# Changing an antibody Fv against Ribonuclease H

The target was Ribonuclease H from the Terrabacteria group: MPEKKKYYAVKNGRKTGIFSSWLECKEQIHSYSGALYKGFATMDEAQNYMGTKLTLVPPSKVTVNELKEKHHIYVDGSYRNNRYSWGFAVFFQGQLIHTANGLGTSISAAKLHNVAGEVEASIQAVLWAEKEKLESIVIYHDYIGISEWAERRWKTNNDVTKQYAAFMADYLGWVTFRKISGHTGIEGNELADKLAKAALESS

The starting Fv, numbered sequentially along each chain: VH: EVQLVQSGAEVKKPGASVKVSCKASGYTFTIPRIHWVRQAPGQGLEWIGGIIALVGDKIYRRKFQGRVTMTADTSTSTVYMELSSLRSEDTAVYYCARNWNMSLGYWGQGTLVTVSS VL: DVQVTQSPSSLSASVGDRVTITCRSSQSIPKPPPGGHPSWYLHKPGKAPQLLIYEVSNRASGVPDRFSGSGSGTDFTLTISSLQPEDFATYYCMQKYSGLWTFGQGTKVEIK

All structures here were predicted, and the binding outcomes were computed from them rather than measured.

## Round 1: light-chain P38L

Light-chain P38L sent computed binding sharply down. The proline had made no consistent contact with the target, yet with leucine the Fv could not be placed reliably. The contacts did not explain this, though the rigid proline may have helped shape CDR-L1. The starting design remained the template.

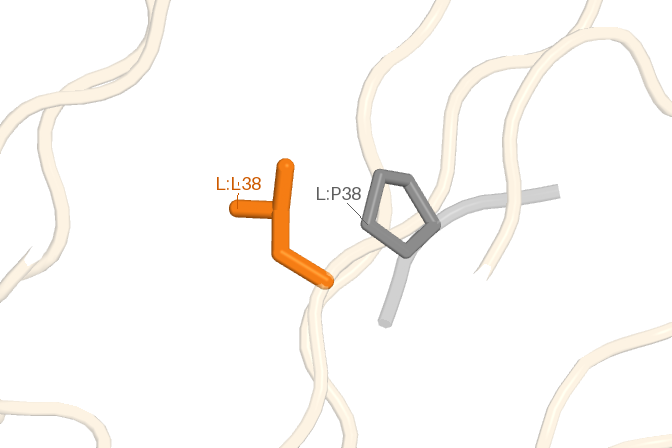
Light-chain P38L, with the old side chain in gray and the new in orange; target residues, blue in other close-ups, are too distant to appear. Only one of the repeated predictions is pictured each time, with dashes for its possible hydrogen bonds; the text follows the consensus of the predictions, so the two can differ.

## Round 2: heavy-chain L54Y

Heavy-chain L54Y came out far behind in the prediction. This CDR-H2 leucine had grazed target Y84, T105, S106, E120 and I123, whereas tyrosine gave no dependable complex. One possibility was that this partly nonpolar patch buried the hydroxyl without offering it a suitable partner.

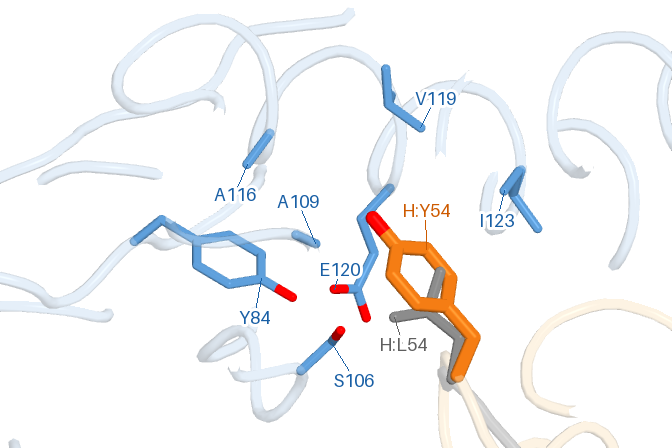
Heavy-chain L54Y among target Y84, S106, A109, A116, V119, E120 and I123.

## Round 3: heavy-chain V55T and light-chain S98N

Together, heavy-chain V55T and light-chain S98N were computed to be favorable, and both entered the template. The CDR-H2 valine had rested against target E120 and Q124; threonine lay further along that helix, against Q124 and L127. Threonine keeps valine's branched shape and adds a hydroxyl, which plausibly suited this mixed surface. In CDR-L3, asparagine leaned on target K133 just as serine had. Neither change could be credited alone.

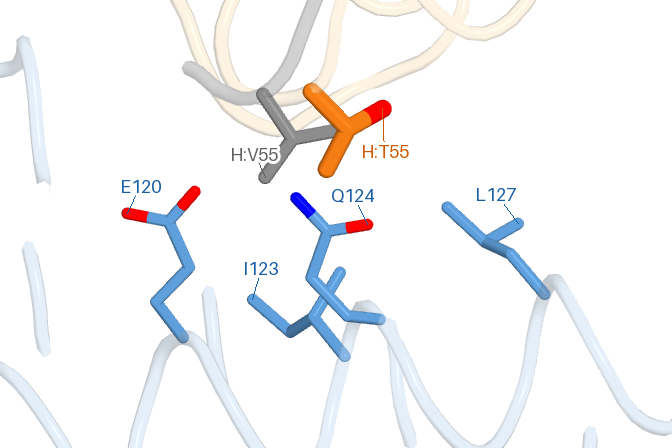
Heavy-chain V55T beside target E120, I123, Q124 and L127.

## Round 4: heavy-chain L54K

With heavy-chain L54K, computed binding went down. The template's leucine lay against target E120, but the variant docked differently, with lysine contacting target G173 and hydrogen-bonding to its backbone. No salt bridge to the glutamate appeared, suggesting that this position valued nonpolar packing over a complementary charge.

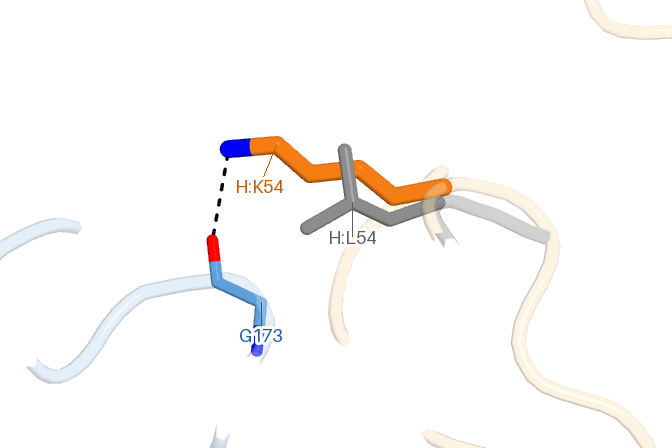
Heavy-chain L54K near target G173, with the earlier binder superposed on the new pose.

## Round 5: heavy-chain I31Y and I59Y

Heavy-chain I31Y with I59Y was computed to be strongly unfavorable. Heavy-chain I31, in CDR-H1, had nestled against target I123, Q163 and F167, while heavy-chain I59 had no regular partner. The variant found no convincing orientation. Crowding at position 31 seemed the likelier cause, although the changes were not separated.

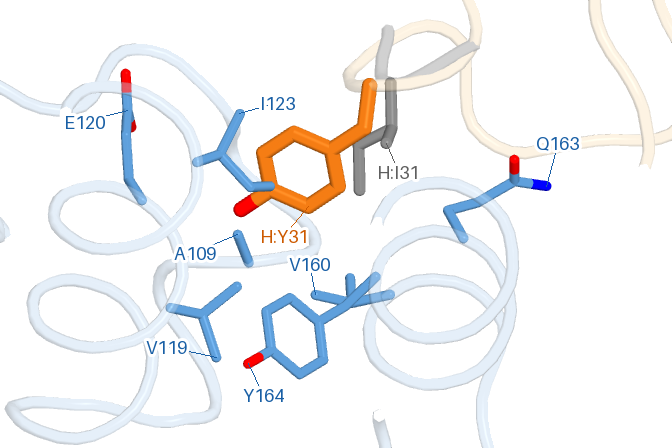
Heavy-chain I31Y with target residues including I123, V160, Q163 and Y164.

## Round 6: heavy-chain L54Y and T55S

Pairing heavy-chain L54Y with T55S left the design far behind in the prediction. Leucine had covered target E120, and threonine target Q124 and L127; afterwards there was no trustworthy arrangement to inspect. Shrinking the neighbor did not rescue tyrosine at position 54.

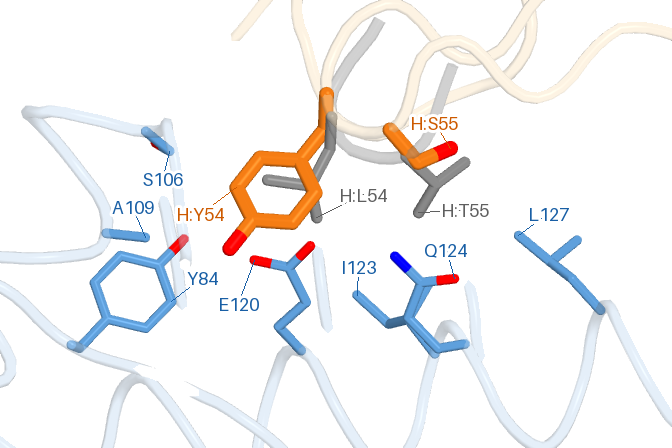
Heavy-chain L54Y and T55S overlaid on the earlier pose, near target Y84, E120, I123, Q124 and L127.

## Round 7: heavy-chain Y27F, T30N and D57S, and light-chain P33S

Computed binding dropped steeply with heavy-chain Y27F, T30N and D57S plus light-chain P33S. Heavy-chain Y27 had contacted target Q163, and heavy-chain T30 had brushed target S106. Heavy-chain D57 had lain against target L127 and formed a salt bridge with K131, while light-chain P33 had met target Y171 and W174.

The variant's placement was uncertain. Losing the charge pair, or the proline against the aromatic rings, could have been costly, but the blame could not be divided.

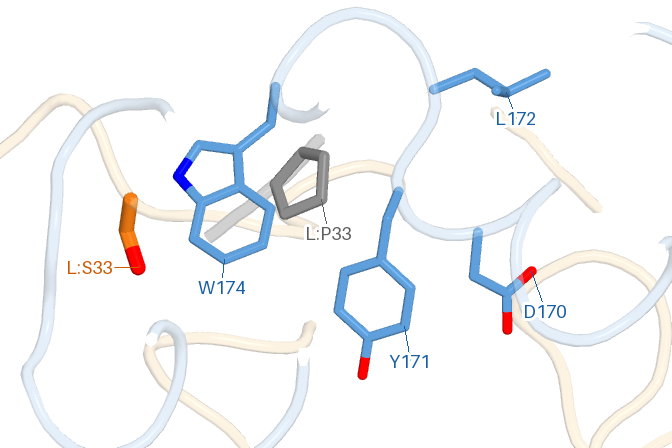
Light-chain P33S overlaid on the earlier pose, beside target D170, Y171, L172 and W174.

## Round 8: heavy-chain I31R and D57N

Heavy-chain I31R and D57N came out far behind the template in the prediction, with no reliable docking. Arginine brought a long, charged side chain to where isoleucine had met nonpolar target I123 and F167. Asparagine removed the charge that had paired with target K131. Either could have accounted for the loss.

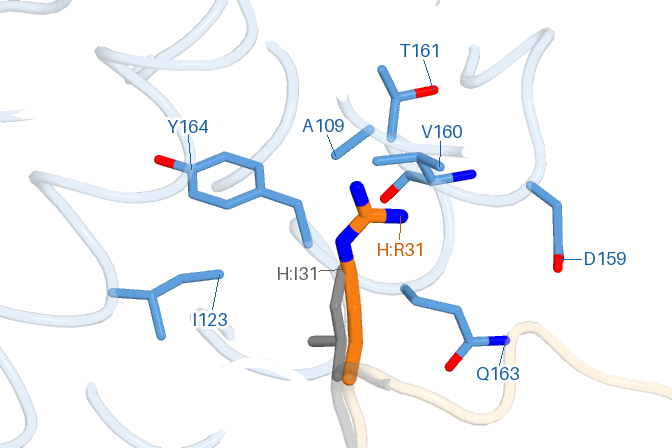
Heavy-chain I31R overlaid on the earlier pose, among target I123, D159, V160, Q163 and Y164.

## Round 9: heavy-chain R98H

Heavy-chain R98H raised computed binding and joined the template. At the base of CDR-H3, arginine had only skimmed target Q163, and histidine made no lasting target contact. Elsewhere, however, heavy-chain T28 and T30 gained backbone hydrogen bonds to target Q163. The benefit therefore looked indirect, with the smaller residue perhaps letting CDR-H1 settle against the helix.

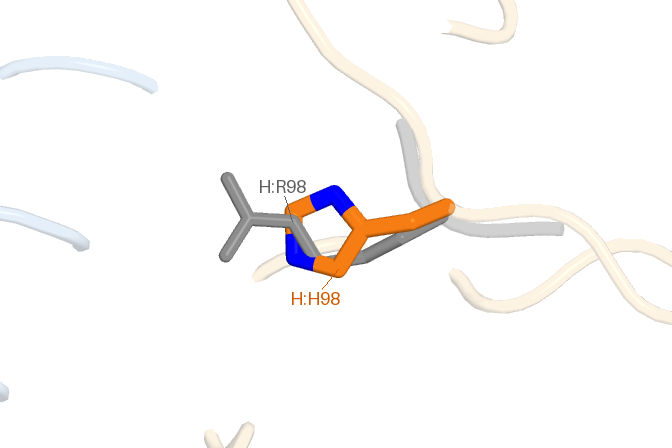
Heavy-chain R98H, with the earlier binder superposed on the new pose and no target residue near enough to draw.

## Round 10: heavy-chain R33K, I52Q and L54W, and light-chain P34G

The combination of heavy-chain R33K, I52Q and L54W with light-chain P34G was computed to be unfavorable. The Fv adopted another pose, in which heavy-chain K33 formed a salt bridge with target E130; the arginine had merely grazed target L127. Glutamine gave up isoleucine's packing against target L127 for glancing contacts, and tryptophan lay on that leucine instead of target E120.

Glycine also lost the contacts of light-chain P34 with target E130, Y171 and W174. The new salt bridge apparently did not repay the disrupted packing.

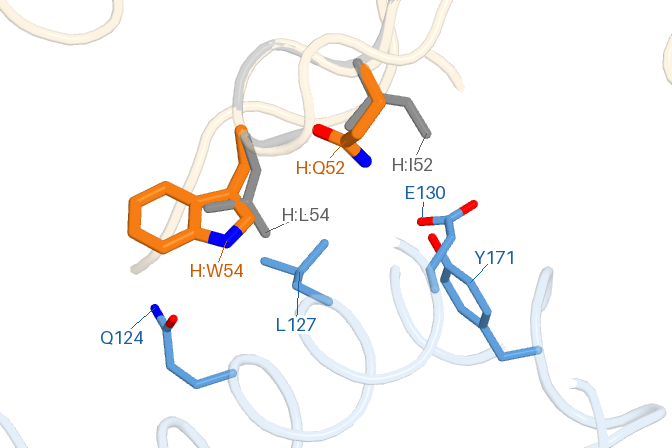
Heavy-chain L54W and I52Q near target Q124, L127, E130 and Y171, with the earlier binder superposed on the new pose.

## Round 11: heavy-chain L54H and N101K

Heavy-chain L54H with N101K drove computed binding far down. Leucine had sat against target E120, and the CDR-H3 asparagine had just reached target D170; the variant yielded no credible complex. The result fitted a dislike of polar groups at position 54, though the lysine may also have contributed.

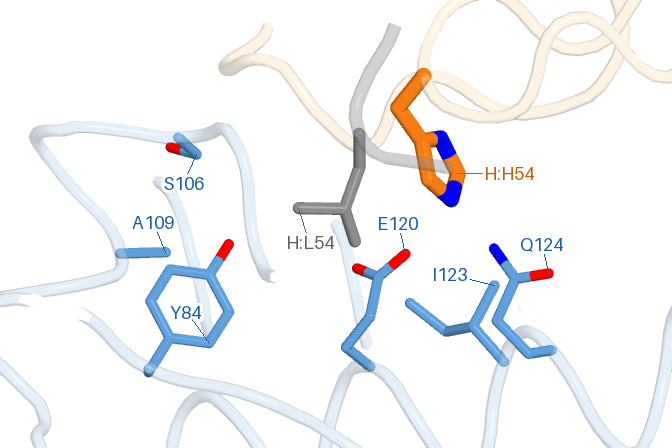
Heavy-chain L54H among target Y84, S106, A109, E120, I123 and Q124.

## Round 12: heavy-chain T30Y

On its own, heavy-chain T30Y came out behind in the prediction. Both residues made the backbone hydrogen bond to target Q163, so the contacts offered no explanation. A bulky ring may simply have suited this stretch of CDR-H1 less well.

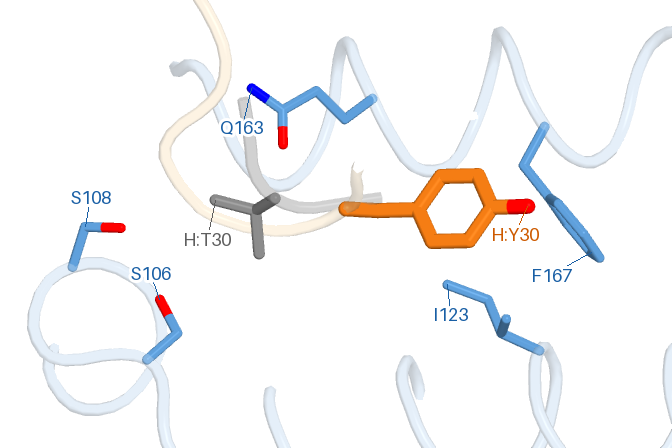
Heavy-chain T30Y with target S106, S108, I123, Q163 and F167.

## Round 13: heavy-chain M102K and light-chain G99S

Computed binding went up with heavy-chain M102K and light-chain G99S, and the template took both. In CDR-H3, lysine preserved methionine's packing and backbone hydrogen bond with target D170. In CDR-L3, serine stayed at the fringe of target E130, like glycine. Meanwhile heavy-chain Y27 gained packing and a hydrogen bond with target Q163. Positive charge near the aspartate may have helped, but no salt bridge appeared and neither change was isolated.

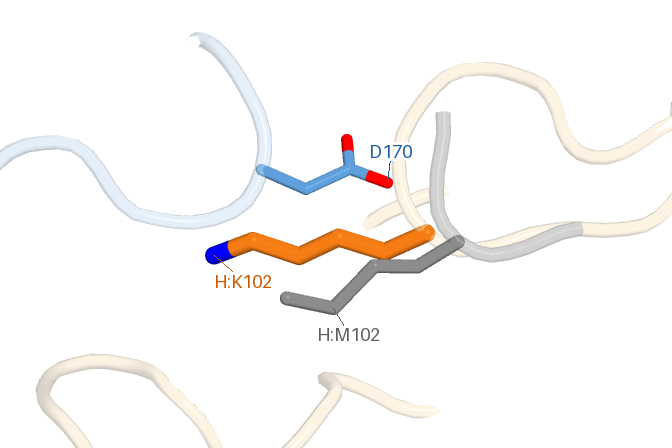
Heavy-chain M102K beside target D170.

## Round 14: heavy-chain P32L, I52V and L54F, and light-chain G35R

Heavy-chain P32L, I52V and L54F with light-chain G35R came out ahead in the prediction and became the template. Where heavy-chain L54 had rested on target E120, phenylalanine spread across S106, A109, E120 and I123. Heavy-chain L32 reached nonpolar target A166 and F167, replacing proline's contact with Q163. Valine stayed on target L127, and light-chain position 35 remained without a stable partner.

CDR-H1 also adjusted. Heavy-chain T28 gained hydrogen bonds to target S108 and D159, and heavy-chain F29 met target S108, while heavy-chain Y27, T28 and T30 lost hydrogen bonds to target Q163. Broader nonpolar packing was a plausible reason for the gain, though no single change could claim it. That phenylalanine was accommodated pointed to the hydroxyl as tyrosine's problem.

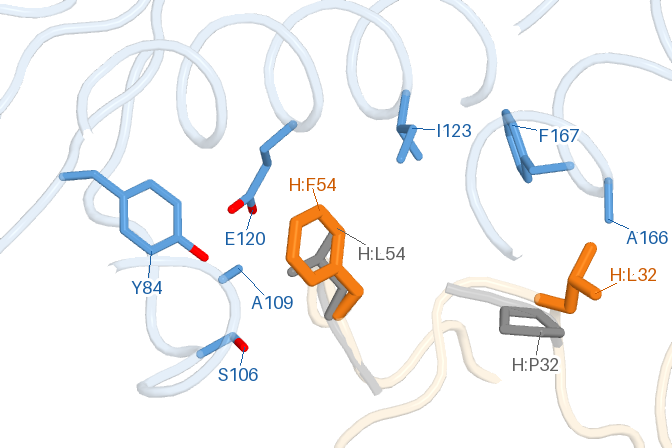
Heavy-chain L54F and P32L with target Y84, S106, A109, E120, I123, A166 and F167.

## Round 15: light-chain P34G and S99T

Light-chain P34G and S99T left computed binding about level, and the template was kept. Proline had pressed against target E130, Y171 and W174, whereas glycine only brushed D170 and Y171. Threonine made fuller contact with target E130 and K131 than serine had, so a loss and a gain may have cancelled.

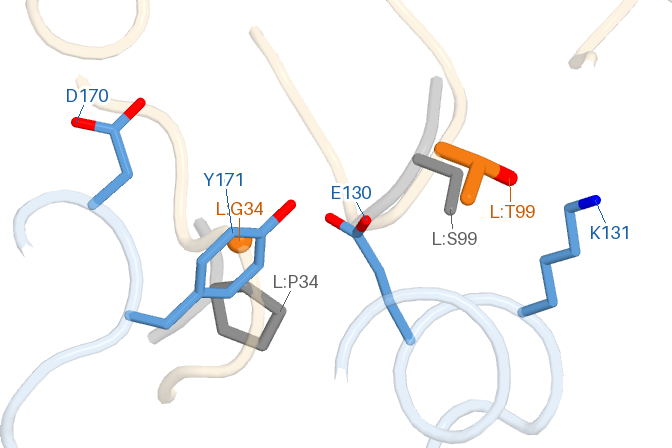
Light-chain P34G and S99T near target E130, K131, D170 and Y171, with the earlier binder superposed on the new pose.

## The resulting design and what the target wanted

The best design was that of round 14, which came out far ahead of the start in the prediction and had a confidently modelled interface. It carried heavy-chain P32L, I52V, L54F, V55T, R98H and M102K, with light-chain G35R, S98N and G99S.

Its sequence: VH: EVQLVQSGAEVKKPGASVKVSCKASGYTFTILRIHWVRQAPGQGLEWIGGIVAFTGDKIYRRKFQGRVTMTADTSTSTVYMELSSLRSEDTAVYYCAHNWNKSLGYWGQGTLVTVSS VL: DVQVTQSPSSLSASVGDRVTITCRSSQSIPKPPPRGHPSWYLHKPGKAPQLLIYEVSNRASGVPDRFSGSGSGTDFTLTISSLQPEDFATYYCMQKYNSLWTFGQGTKVEIK

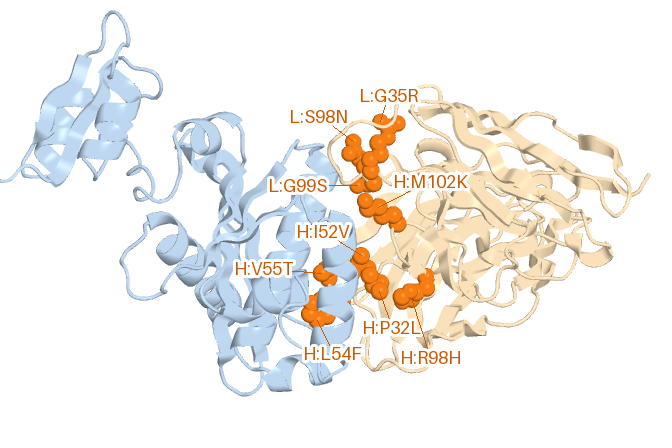
The whole final complex, with the target pale blue, the binder pale orange and side chains that differ from the start as orange spheres.

The predictions favored nonpolar heavy-chain side chains at the center: I31 against target I123 and F167, L32 against target A166 and F167, V52 on target L127, and F54 across target S106, A109, E120 and I123. They also favored compact threonines at heavy-chain 30 and 55, and histidine over arginine at heavy-chain 98, the only retained change tested alone.

Around this center, the favored design hydrogen-bonded CDR-H1 to target S108, D159 and Q163, and CDR-H3 to target D170. It paired acidic heavy-chain D57 with target K131 and basic light-chain K96 with target E130, and set light-chain P33 and P34 against the aromatic patch of target Y171 and W174.

The predictions argued most directly against tyrosine or lysine at heavy-chain 54, tyrosine at heavy-chain 30 and leucine at light-chain 38. On the weaker evidence of combined changes, they also disfavored histidine or tryptophan at heavy-chain 54, tyrosine or arginine at heavy-chain 31, and removing the charge of heavy-chain D57.